The target is ubiquitin-related modifier 1 from Aspergillus oryzae.

Target sequence: MTTDTEINPESARPEAHGSLSVTVEFTGGLEMLFSNERKHSVTLPARLSDGGRPSISFLLEYLVKNVMKDERKELFMLEDNVRPGILVLINDADWELEGEEKYELQPADNIVFVSTLHGG

Starting antibody Fv, numbered sequentially along each chain: VH: EVQLVQSGAEVKKPGSSVKVSCKASGGTDDDYIISWVRQAPGQGLEWMGVIIPIVDKANYAQKFQGRVTITADESTSTAYMELSSLRSEDTAVYYCARSESIFYPGYSWGQGTLVTVSS VL: NFMLTQPHSVSESPGKTVTISCTRSSGSYRLILIQWYQQRPGSAPTTVIYEDSKRPSGVPDRFSGSIDSSSNSASLTISGLKTEDEADYYCQSIDFRSGRVVFGGGTKLTVL

Computed backbone of the complex, before any changes:
């Protein structure tokens, strides 16, 4: 039973609903796995079932499950992350500067995956 | 179709360095890679390394690590391979190869550059 | 690290069909993304097959590539052999785990 004496329906803040759109680009040959298209508009839920926001980790899982048209997952993913040798750019910045797979996506983000060779 | 033209043949002394150029014409300037491959007389093809110019990232075969440097100048559409501390076994024809995908790192090939290392 | 093994030489008569094999040394991972290069004497290599079975523009359809995953091998098949097909042929793949481009040792094709 609440003891709050104020009737103040919150919320200057509306409930978060709807979707989040980002652009994903595949380069260095990765486009072969995604219908031979470099640029993809990707729409994600703005909120996950646990109330959190979608991260790069969520995007990776979504891309493999819903966008990839090639069976050779190992050319893109290894152990729930991009394979070694794939560079990830978030709005032209190396994802190392932005929190890597834990970066929370923002509307109109541009995410670029570049296939290189591991060992650099 | 991309055409690759390499610099001319060179004769070098042991211990010196050589820098071979590879100029592209007729291709796009985006999303390409340049591989360097050499072939000693009577021998097979040997991969030396690769560069991905858009991200300025190069990878080298372990055998050449520390002796090879691969660079690209996007303003001139030219890639370079420099091999230092030359020895007689570095005598070979050096090829550049270009493609749009790391999944097939050689698609168009240059004419080759003979480098002869002798005293 | 893996190696690609090719027969040292093969020969066949004009008009016939030849198959050149390329076998990955031991390992549990499937062979994928095979390229084939043709090198005529005194010339630079040229690509005849990329991405396992694709032909560059200008390569005739009598050149074909295939993968046999059960034997961890690839094949270049040249039908209707012509004397100008006499060349060295190299297969090539990529070891994405170690970041290496791997060439086979080459096969000398003689057309008699």
């Amino acid at each position: 039973m609440t003891t709050d004496t104020e009737i103040n329906p919150e919320s200057a803040r509306p409930e978060a609903h709807g979707s989040l759109s980002v652009t994903v680009e595949f380069t260095g040959g990765l486009e072969m796995l995604f219908s031979n298209e470099r640029k993809h508009s990707v729409t994600l839920p703005a909120r996950l079932s646990d109330g959190g926001r979608p991260s790069i980790s969520f995007l990776l899982e979504y891309l493999v499950k819903n966008v990839m048209k090639d069976e050779r997952k190992e050319l893109f993913m290894l152990e729930d992350n991009v394979r070694p040798g794939i560079l990830v750019l978030i709005n032209d910045a190396d994802w190392e500067l932005e929190g890597e797979e834990k970066y929370e996506l923002q509307p109109a983000d541009n995410i670029v995956f570049v296939s290189t060779l591991h060992g650099g | 179709e991309v055409q690759l033209v390499q610099s001319g043949a060179e004769v070098k002394k042991p211990g010196s360095s050589v820098k071979v150029s590879c100029k592209a014409s007729g291709g796009t300037d985006d999303d390409y890679i340049i591989s360097w491959v050499r072939q000693a007389p009577g021998q097979g093809l040997e991969w030396m390394g690769v560069i991905i110019p858009i991200v300025d990232k190069a990878n080298y075969a372990q055998k050449f690590q520390g002796r090879v440097t691969i660079t690209a100048d996007e303003s001139t559409s030219t890639a370079y391979m420099e091999l230092s501390s030359l020895r007689s076994e570095d005598t070979a024809v050096y090829y550049c190869a270009r493609s749009e995908s790391i999944f097939y790192p050689g698609y168009s090939w240059g004419q080759g550059t003979l480098v002869t290392v002798s005293s | 690290n893996f190696m690609l093994t090719q027969p040292h030489s093969v020969s066949e008569s004009p008009g016939k069909t030849v198959t050149i094999s390329c076998t990955r040394s031991s390992g549990s991972y499937r062979l994928i993304l095979i390229q084939w290069y043709q090198q005529r004497p005194g010339s630079a290599p040229t690509t005849v097959i990329y991405e396992d079975s694709k032909r560059p523009s200008g390569v005739p359809d009598r050149f074909s590539g295939s993968i046999d995953s059960s034997s961890n091998s690839a094949s270049l098949t040249i039908s209707g052999l012509k004397t100008e097909d006499e060349a060295d042929y190299y297969c090539q793949s990529i070891d994405f785990r170690s970041g290496r481009v791997v060439f086979g040792g080459g096969t000398k094709l003689t057309v008699l």

All structures here are predicted, and every binding outcome is computed from them rather than measured.

## Variant 1: heavy 52, 57, 102 and light 96

The sequence containing heavy Ile52Val, Lys57Arg and Ile102Val plus light Phe96Tyr is predicted to bind more tightly than the starting design. Both valines keep the isoleucines' contacts along target Ser115 to Leu117, so the extra carbon seems dispensable. Heavy Arg57 still lies against target Leu87 and now reaches Thr116, while light Tyr96 trades target Leu75, Arg83 and Leu117 for Glu74 and Leu78. No single substitution can take the credit, and all four carry forward as the current lead.

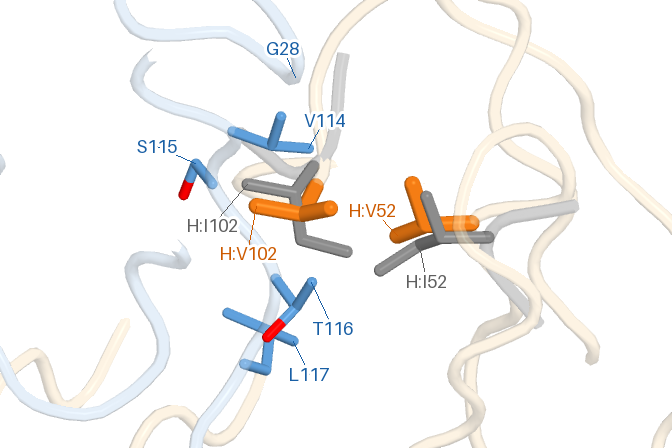
Heavy Ile102Val and Ile52Val near target Gly28 and Val114 to Leu117, with old side chains gray, new ones orange and target residues blue. Here and below, any dashes link polar atoms that lie close in one sampled model; the text goes by what most predictions agree on, which may be fewer bonds.

## Variant 2: heavy 103

Here the variant is heavy Phe103Trp, and its predicted binding is weaker than the current lead's. The phenylalanine sits among target Gly29, Met32, Leu75 and Arg83. Tryptophan picks up target Leu30 but gives up Arg83, and light-chain contacts with target Met32, Glu71 and Arg72 drop away. The larger ring may be nudging its neighbours out of place.

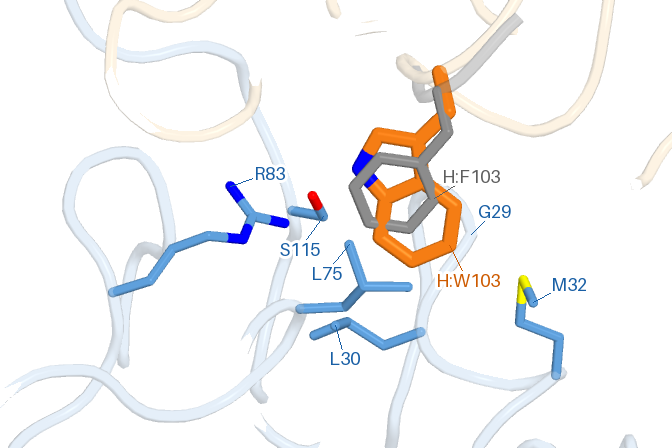
Heavy Phe103Trp among target Gly29, Leu30, Met32, Leu75 and Arg83.

## Variant 3: heavy 100 and light 33

If the binder takes on heavy Glu100Tyr and light Leu33Tyr, its engagement is expected to be impaired. Heavy 100 hydrogen bonds to target Gly29 through its backbone, and that survives the swap. Light Tyr33 keeps target Met32 but loses Leu75. Leucine may bridge those hydrophobic residues better, although removing the heavy-chain glutamate could also matter.

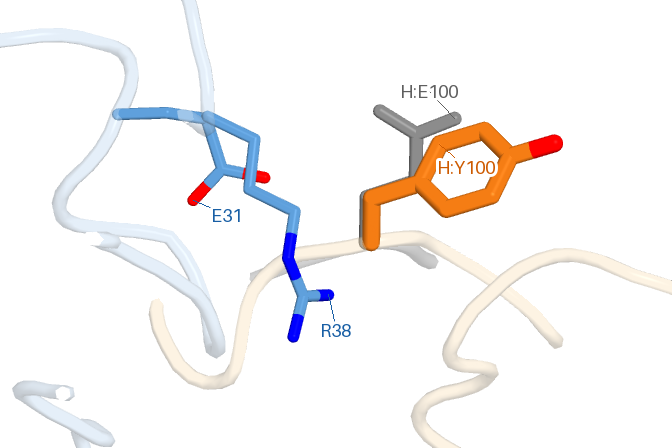
Heavy Glu100Tyr with target Glu31 and Arg38.

## Variant 4: heavy 31, 57, 59 and light 32

The sequence with heavy Asp31Glu, Arg57Asn and Asn59Thr plus light Ile32Val is predicted to bind far more loosely. In the current lead, heavy Asp31 forms a salt bridge with target Arg38, heavy Arg57 covers target Leu87 and Thr116, heavy Asn59 hydrogen bonds to target Leu117, and light Ile32 meets target Arg72 and Leu75. The variant cannot be placed reliably on the target, so the cause stays open.

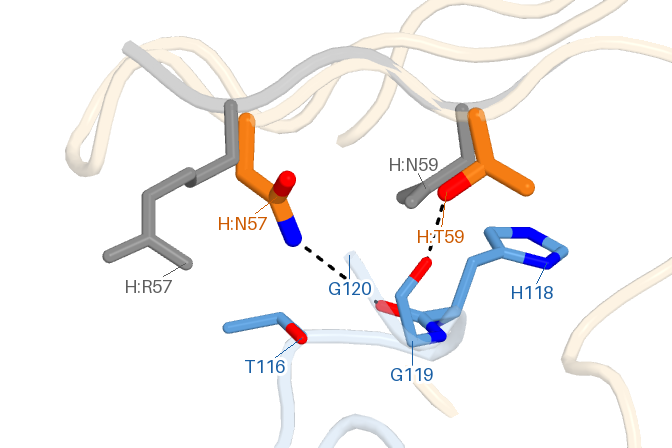
Heavy Asn59Thr and Arg57Asn near target Thr116 and His118 to Gly120, with the current lead overlaid on the variant's pose.

## Variant 5: heavy 55, 57, 100 and light 98

For heavy Val55Leu, Arg57Ser and Glu100Asp with light Ser98Val, computed binding is much weaker than the current lead's. No trustworthy arrangement of the complex emerges. Heavy Val55 and Arg57 normally share target Leu87, so changing both could undo the CDR-H2 packing, but the other substitutions cannot be ruled out.

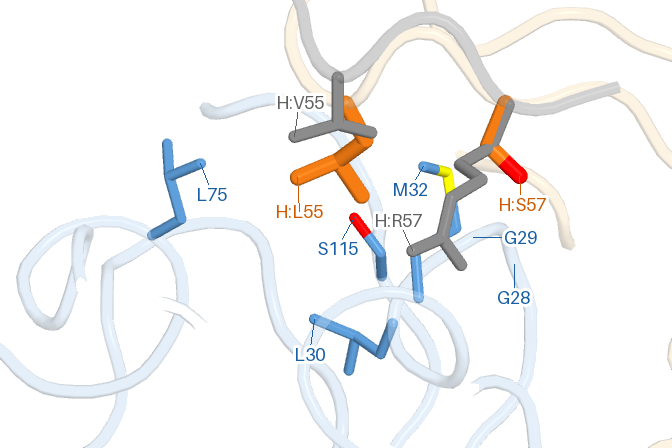
Heavy Val55Leu and Arg57Ser near target Gly28 to Leu30, Met32 and Leu75, with the current lead overlaid on the variant's pose.

## Variant 6: heavy 103 and light 100

Give the binder heavy Phe103Lys and light Arg100Tyr, and its predicted engagement is severely impaired. The complex is too uncertain for new contacts to be read. Light Arg100 only grazes target Gly120 in the current lead, which makes the lysine the likelier problem: it puts a charge where a ring lay against target Met32, Leu75 and the positive Arg83.

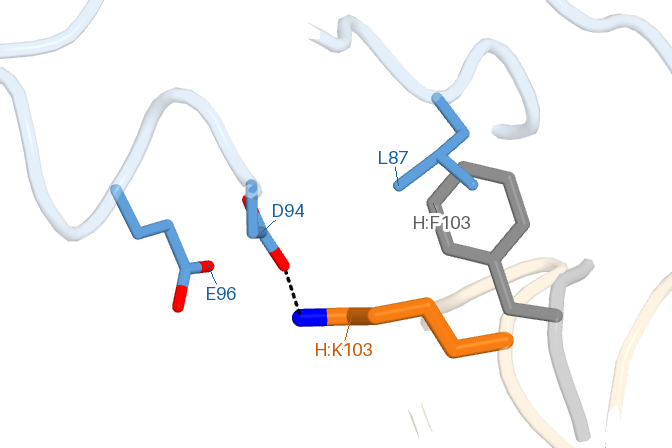
Heavy Phe103Lys near target Leu87, Asp94 and Glu96, with the current lead overlaid on the variant's pose.

## Variant 7: heavy 57 and light 31, 33, 98

The sequence carrying heavy Arg57Ile with light Leu31Ile, Leu33Gly and Ser98Thr is modelled as binding much more loosely. Heavy Ile57 retains target Leu87 but no longer reaches Thr116. Light Gly33, having no side chain, loses target Met32 and Leu75. Light 31 and 98 make little or no contact either way, so the lost packing is the more plausible explanation.

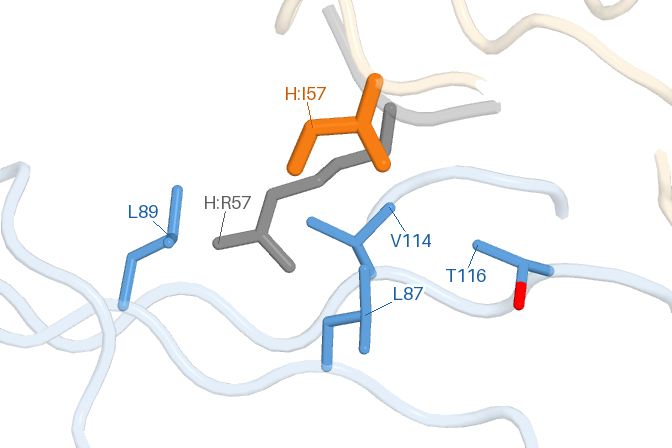
Heavy Arg57Ile near target Leu87, Leu89, Val114 and Thr116, with the current lead overlaid on the variant's pose.

## Variant 8: heavy 57

This variant is heavy Arg57Trp alone, and its predicted binding is far weaker. Tryptophan keeps target Thr116 but moves from Leu87 to Leu117. Meanwhile heavy Val50 and Asn59 lose target Leu117, and heavy Val52 loses target Thr116. A rigid indole apparently crowds a spot where the slender, flexible arginine fits alongside its neighbours.

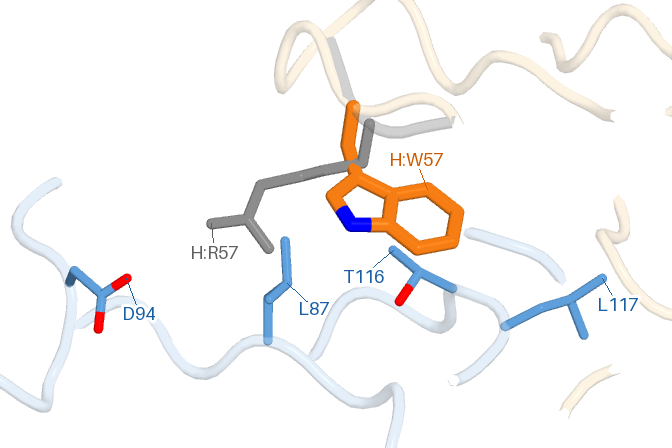
Heavy Arg57Trp with target Leu87, Asp94, Thr116 and Leu117.

## Variant 9: heavy 52, 102 and light 32, 99

If the binder adopts heavy Val52Leu and Val102Tyr plus light Ile32Tyr and Gly99Phe, engagement is expected to suffer badly. The light substitutions add hydrogen bonds to target Glu74 and His118. However, heavy Leu52 only skims target Thr116, and heavy Tyr102 leaves target Thr116 and Leu117 for Gly28 and Val114. All four residues grow, and the added bulk probably spoils the close fit against the target's C-terminal stretch.

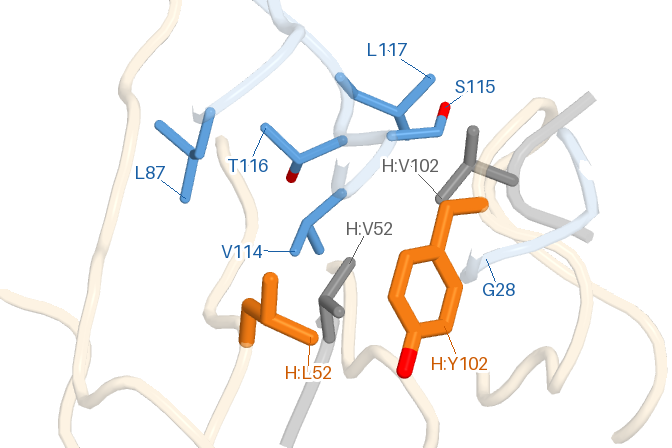
Heavy Val102Tyr and Val52Leu with target Gly28, Leu87 and Val114 to Leu117.

## Variant 10: heavy 30, 55, 101, 103

The sequence containing heavy Asp30Asn, Val55Leu, Ser101Asn and Phe103Leu is predicted to bind far less tightly. Heavy Leu103 holds target Met32 and Leu75 but drops Gly29 and Arg83, and heavy Leu55 loses target Leu87. The backbone bond to target Gly29 passes from heavy Glu100 to Asn101. The whole binder shifts, making individual effects hard to separate.

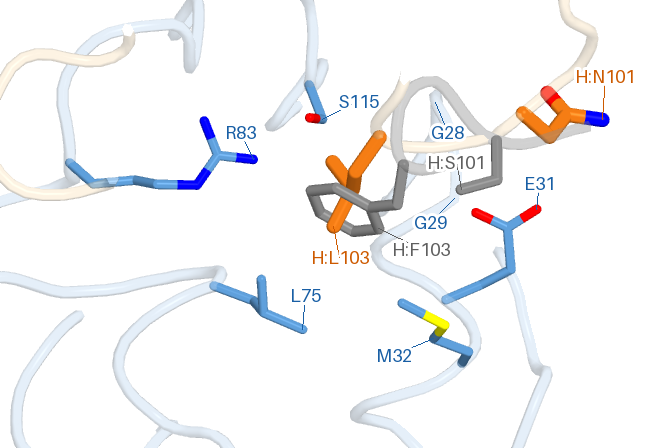
Heavy Phe103Leu and Ser101Asn with target Gly28, Gly29, Met32, Leu75 and Arg83.

## Variant 11: heavy 52 and light 32, 96, 100

With heavy Val52Ile and light Ile32Phe, Tyr96Phe and Arg100Tyr, computed binding is much weaker than the current lead's. Heavy Ile52 still touches target Thr116, and light Phe96 returns to target Leu75 and Arg83. Light Phe32 replaces the isoleucine's packing against target Arg72 and Leu75 with a backbone hydrogen bond to Arg72. Heavy Arg57 also loses target Thr116, so the cost may be spread over both chains.

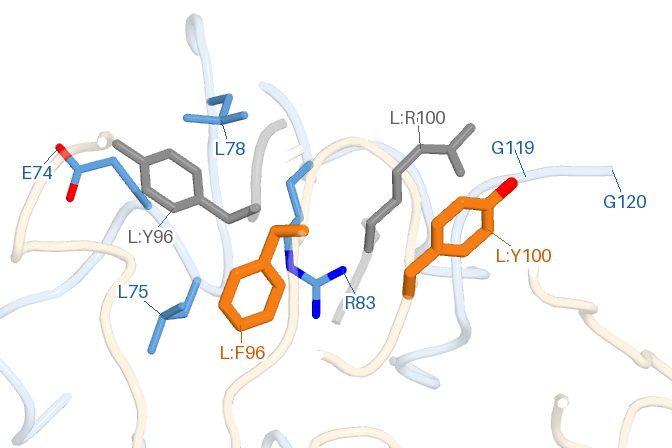
Light Tyr96Phe and Arg100Tyr with target Glu74, Leu75, Leu78, Arg83 and Gly120.

## Variant 12: light 100, 101

If the binder takes on light Arg100Glu and Val101Leu, its engagement is predicted to be slightly enhanced. Light Val101 only brushes target Leu117, whereas the longer leucine settles against it. Light Glu100 makes no lasting contact, so the added hydrophobic packing is the likelier source of the gain, though a charge effect is possible. Both substitutions join the current lead.

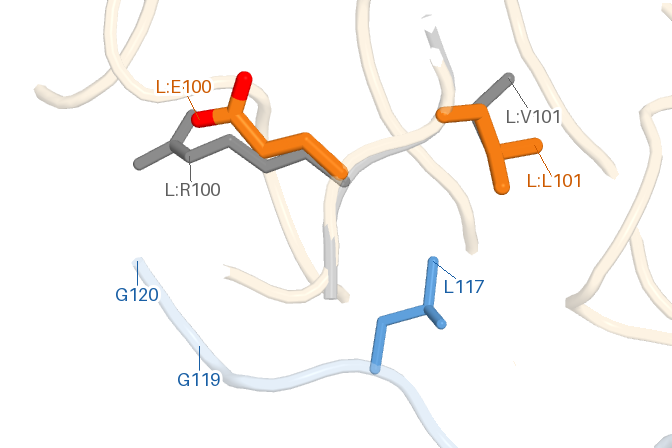
Light Val101Leu and Arg100Glu with target Leu117, Gly119 and Gly120.

## Variant 13: heavy 57 and light 33

The sequence with heavy Arg57Thr and light Leu33Gly is expected to bind far more loosely than the updated lead. There is no dependable pose to inspect. Both side chains shorten, presumably giving up heavy-chain packing on target Leu87 and Thr116 and light-chain packing on target Met32, Arg72 and Leu75. This echoes variant 7.

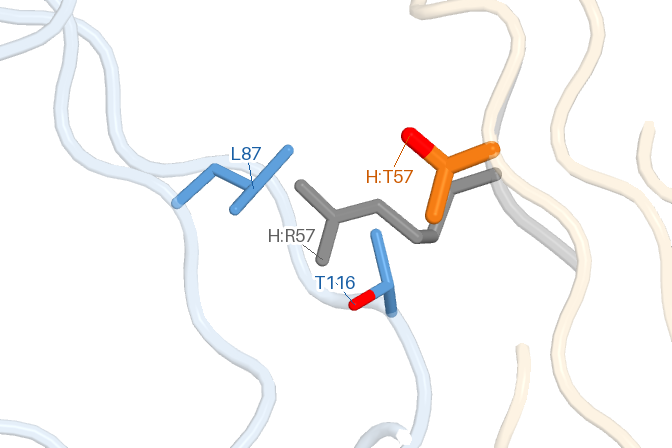
Heavy Arg57Thr with target Leu87 and Thr116.

## Variant 14: heavy 103

Here the variant is heavy Phe103Tyr, whose modelled binding is weaker than the current lead's. Tyrosine gains hydrogen bonds to target Arg83, Ser115 and the Leu75 backbone. Yet it loses target Met32, and heavy Glu100 loses its bond to target Gly29. Burying a hydroxyl means stripping away its water, and the new bonds may not repay both that cost and the disturbed packing.

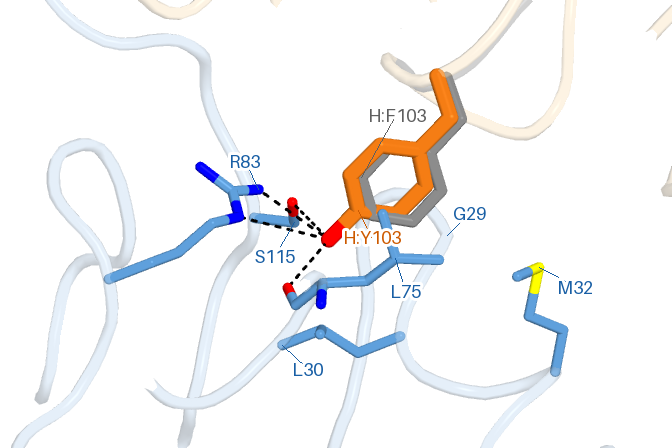
Heavy Phe103Tyr among target Gly29, Met32, Leu75, Arg83 and Ser115.

## Variant 15: light 34

Give the binder light Ile34Val, and its predicted engagement is enhanced. Neither side chain has a stable contact with the target, so direct contacts do not explain the result. Heavy Asn59 does gain packing and a hydrogen bond with target His118, perhaps because the smaller residue lets the loops settle differently. The substitution is kept.

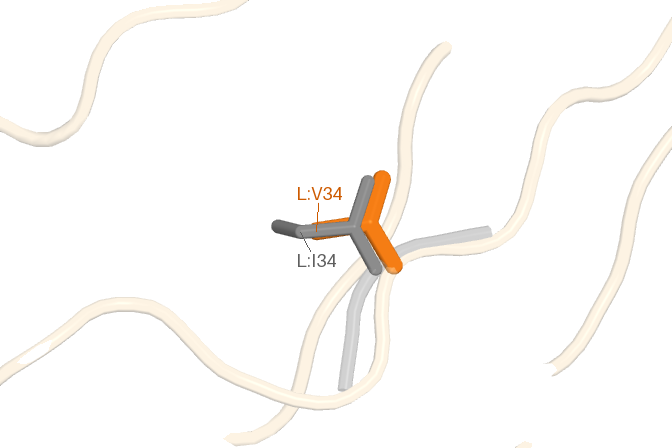
Light Ile34Val, with no target residue near enough to draw.

## The resulting design

Variant 15 is the best overall, with a confidently modelled interface and predicted binding far stronger than the start's. It carries heavy Ile52Val, Lys57Arg and Ile102Val, plus light Ile34Val, Phe96Tyr, Arg100Glu and Val101Leu.

Final sequence: VH: EVQLVQSGAEVKKPGSSVKVSCKASGGTDDDYIISWVRQAPGQGLEWMGVIVPIVDRANYAQKFQGRVTITADESTSTAYMELSSLRSEDTAVYYCARSESVFYPGYSWGQGTLVTVSS VL: NFMLTQPHSVSESPGKTVTISCTRSSGSYRLILVQWYQQRPGSAPTTVIYEDSKRPSGVPDRFSGSIDSSSNSASLTISGLKTEDEADYYCQSIDYRSGELVFGGGTKLTVL

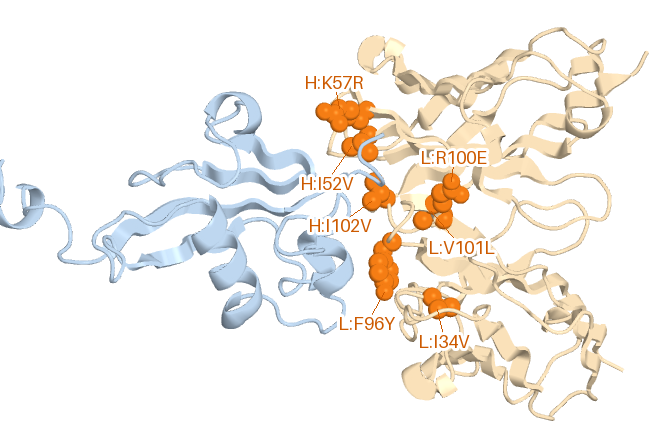
The whole final complex, with the target pale blue, the binder pale orange and side chains that differ from the start as orange spheres.

## What this target wants

The predictions favor closely fitted packing on two patches. Around target Met32 and Leu75, they prefer phenylalanine at heavy 103, where even tyrosine or tryptophan alone does worse. Aliphatic light Ile32 and Leu33 flank it, although these were only ever changed alongside other positions.

Around target Leu87 and Val114 to His118, they favor a long, flexible arginine at heavy 57 and compact valines at heavy 52, 55 and 102, with the valines supported only by combined substitutions. Heavy Trp47, heavy Val50 and light Leu101 give target Leu117 hydrophobic surroundings, while heavy Asn59 hydrogen bonds along the target's tail. Away from the contact surface, valine is preferred to isoleucine at light 34.

The favored design also has CDR-H3 backbone bonds to target Gly28 and Gly29, and salt bridges from heavy Asp31, light Asp52 and light Arg30 to target Arg38, Arg72 and Glu74 respectively. The predictions argue against shortening heavy 57 or light 33, crowding the aliphatic positions with aromatic rings, and trading hydrophobic fit for extra hydrogen bonds.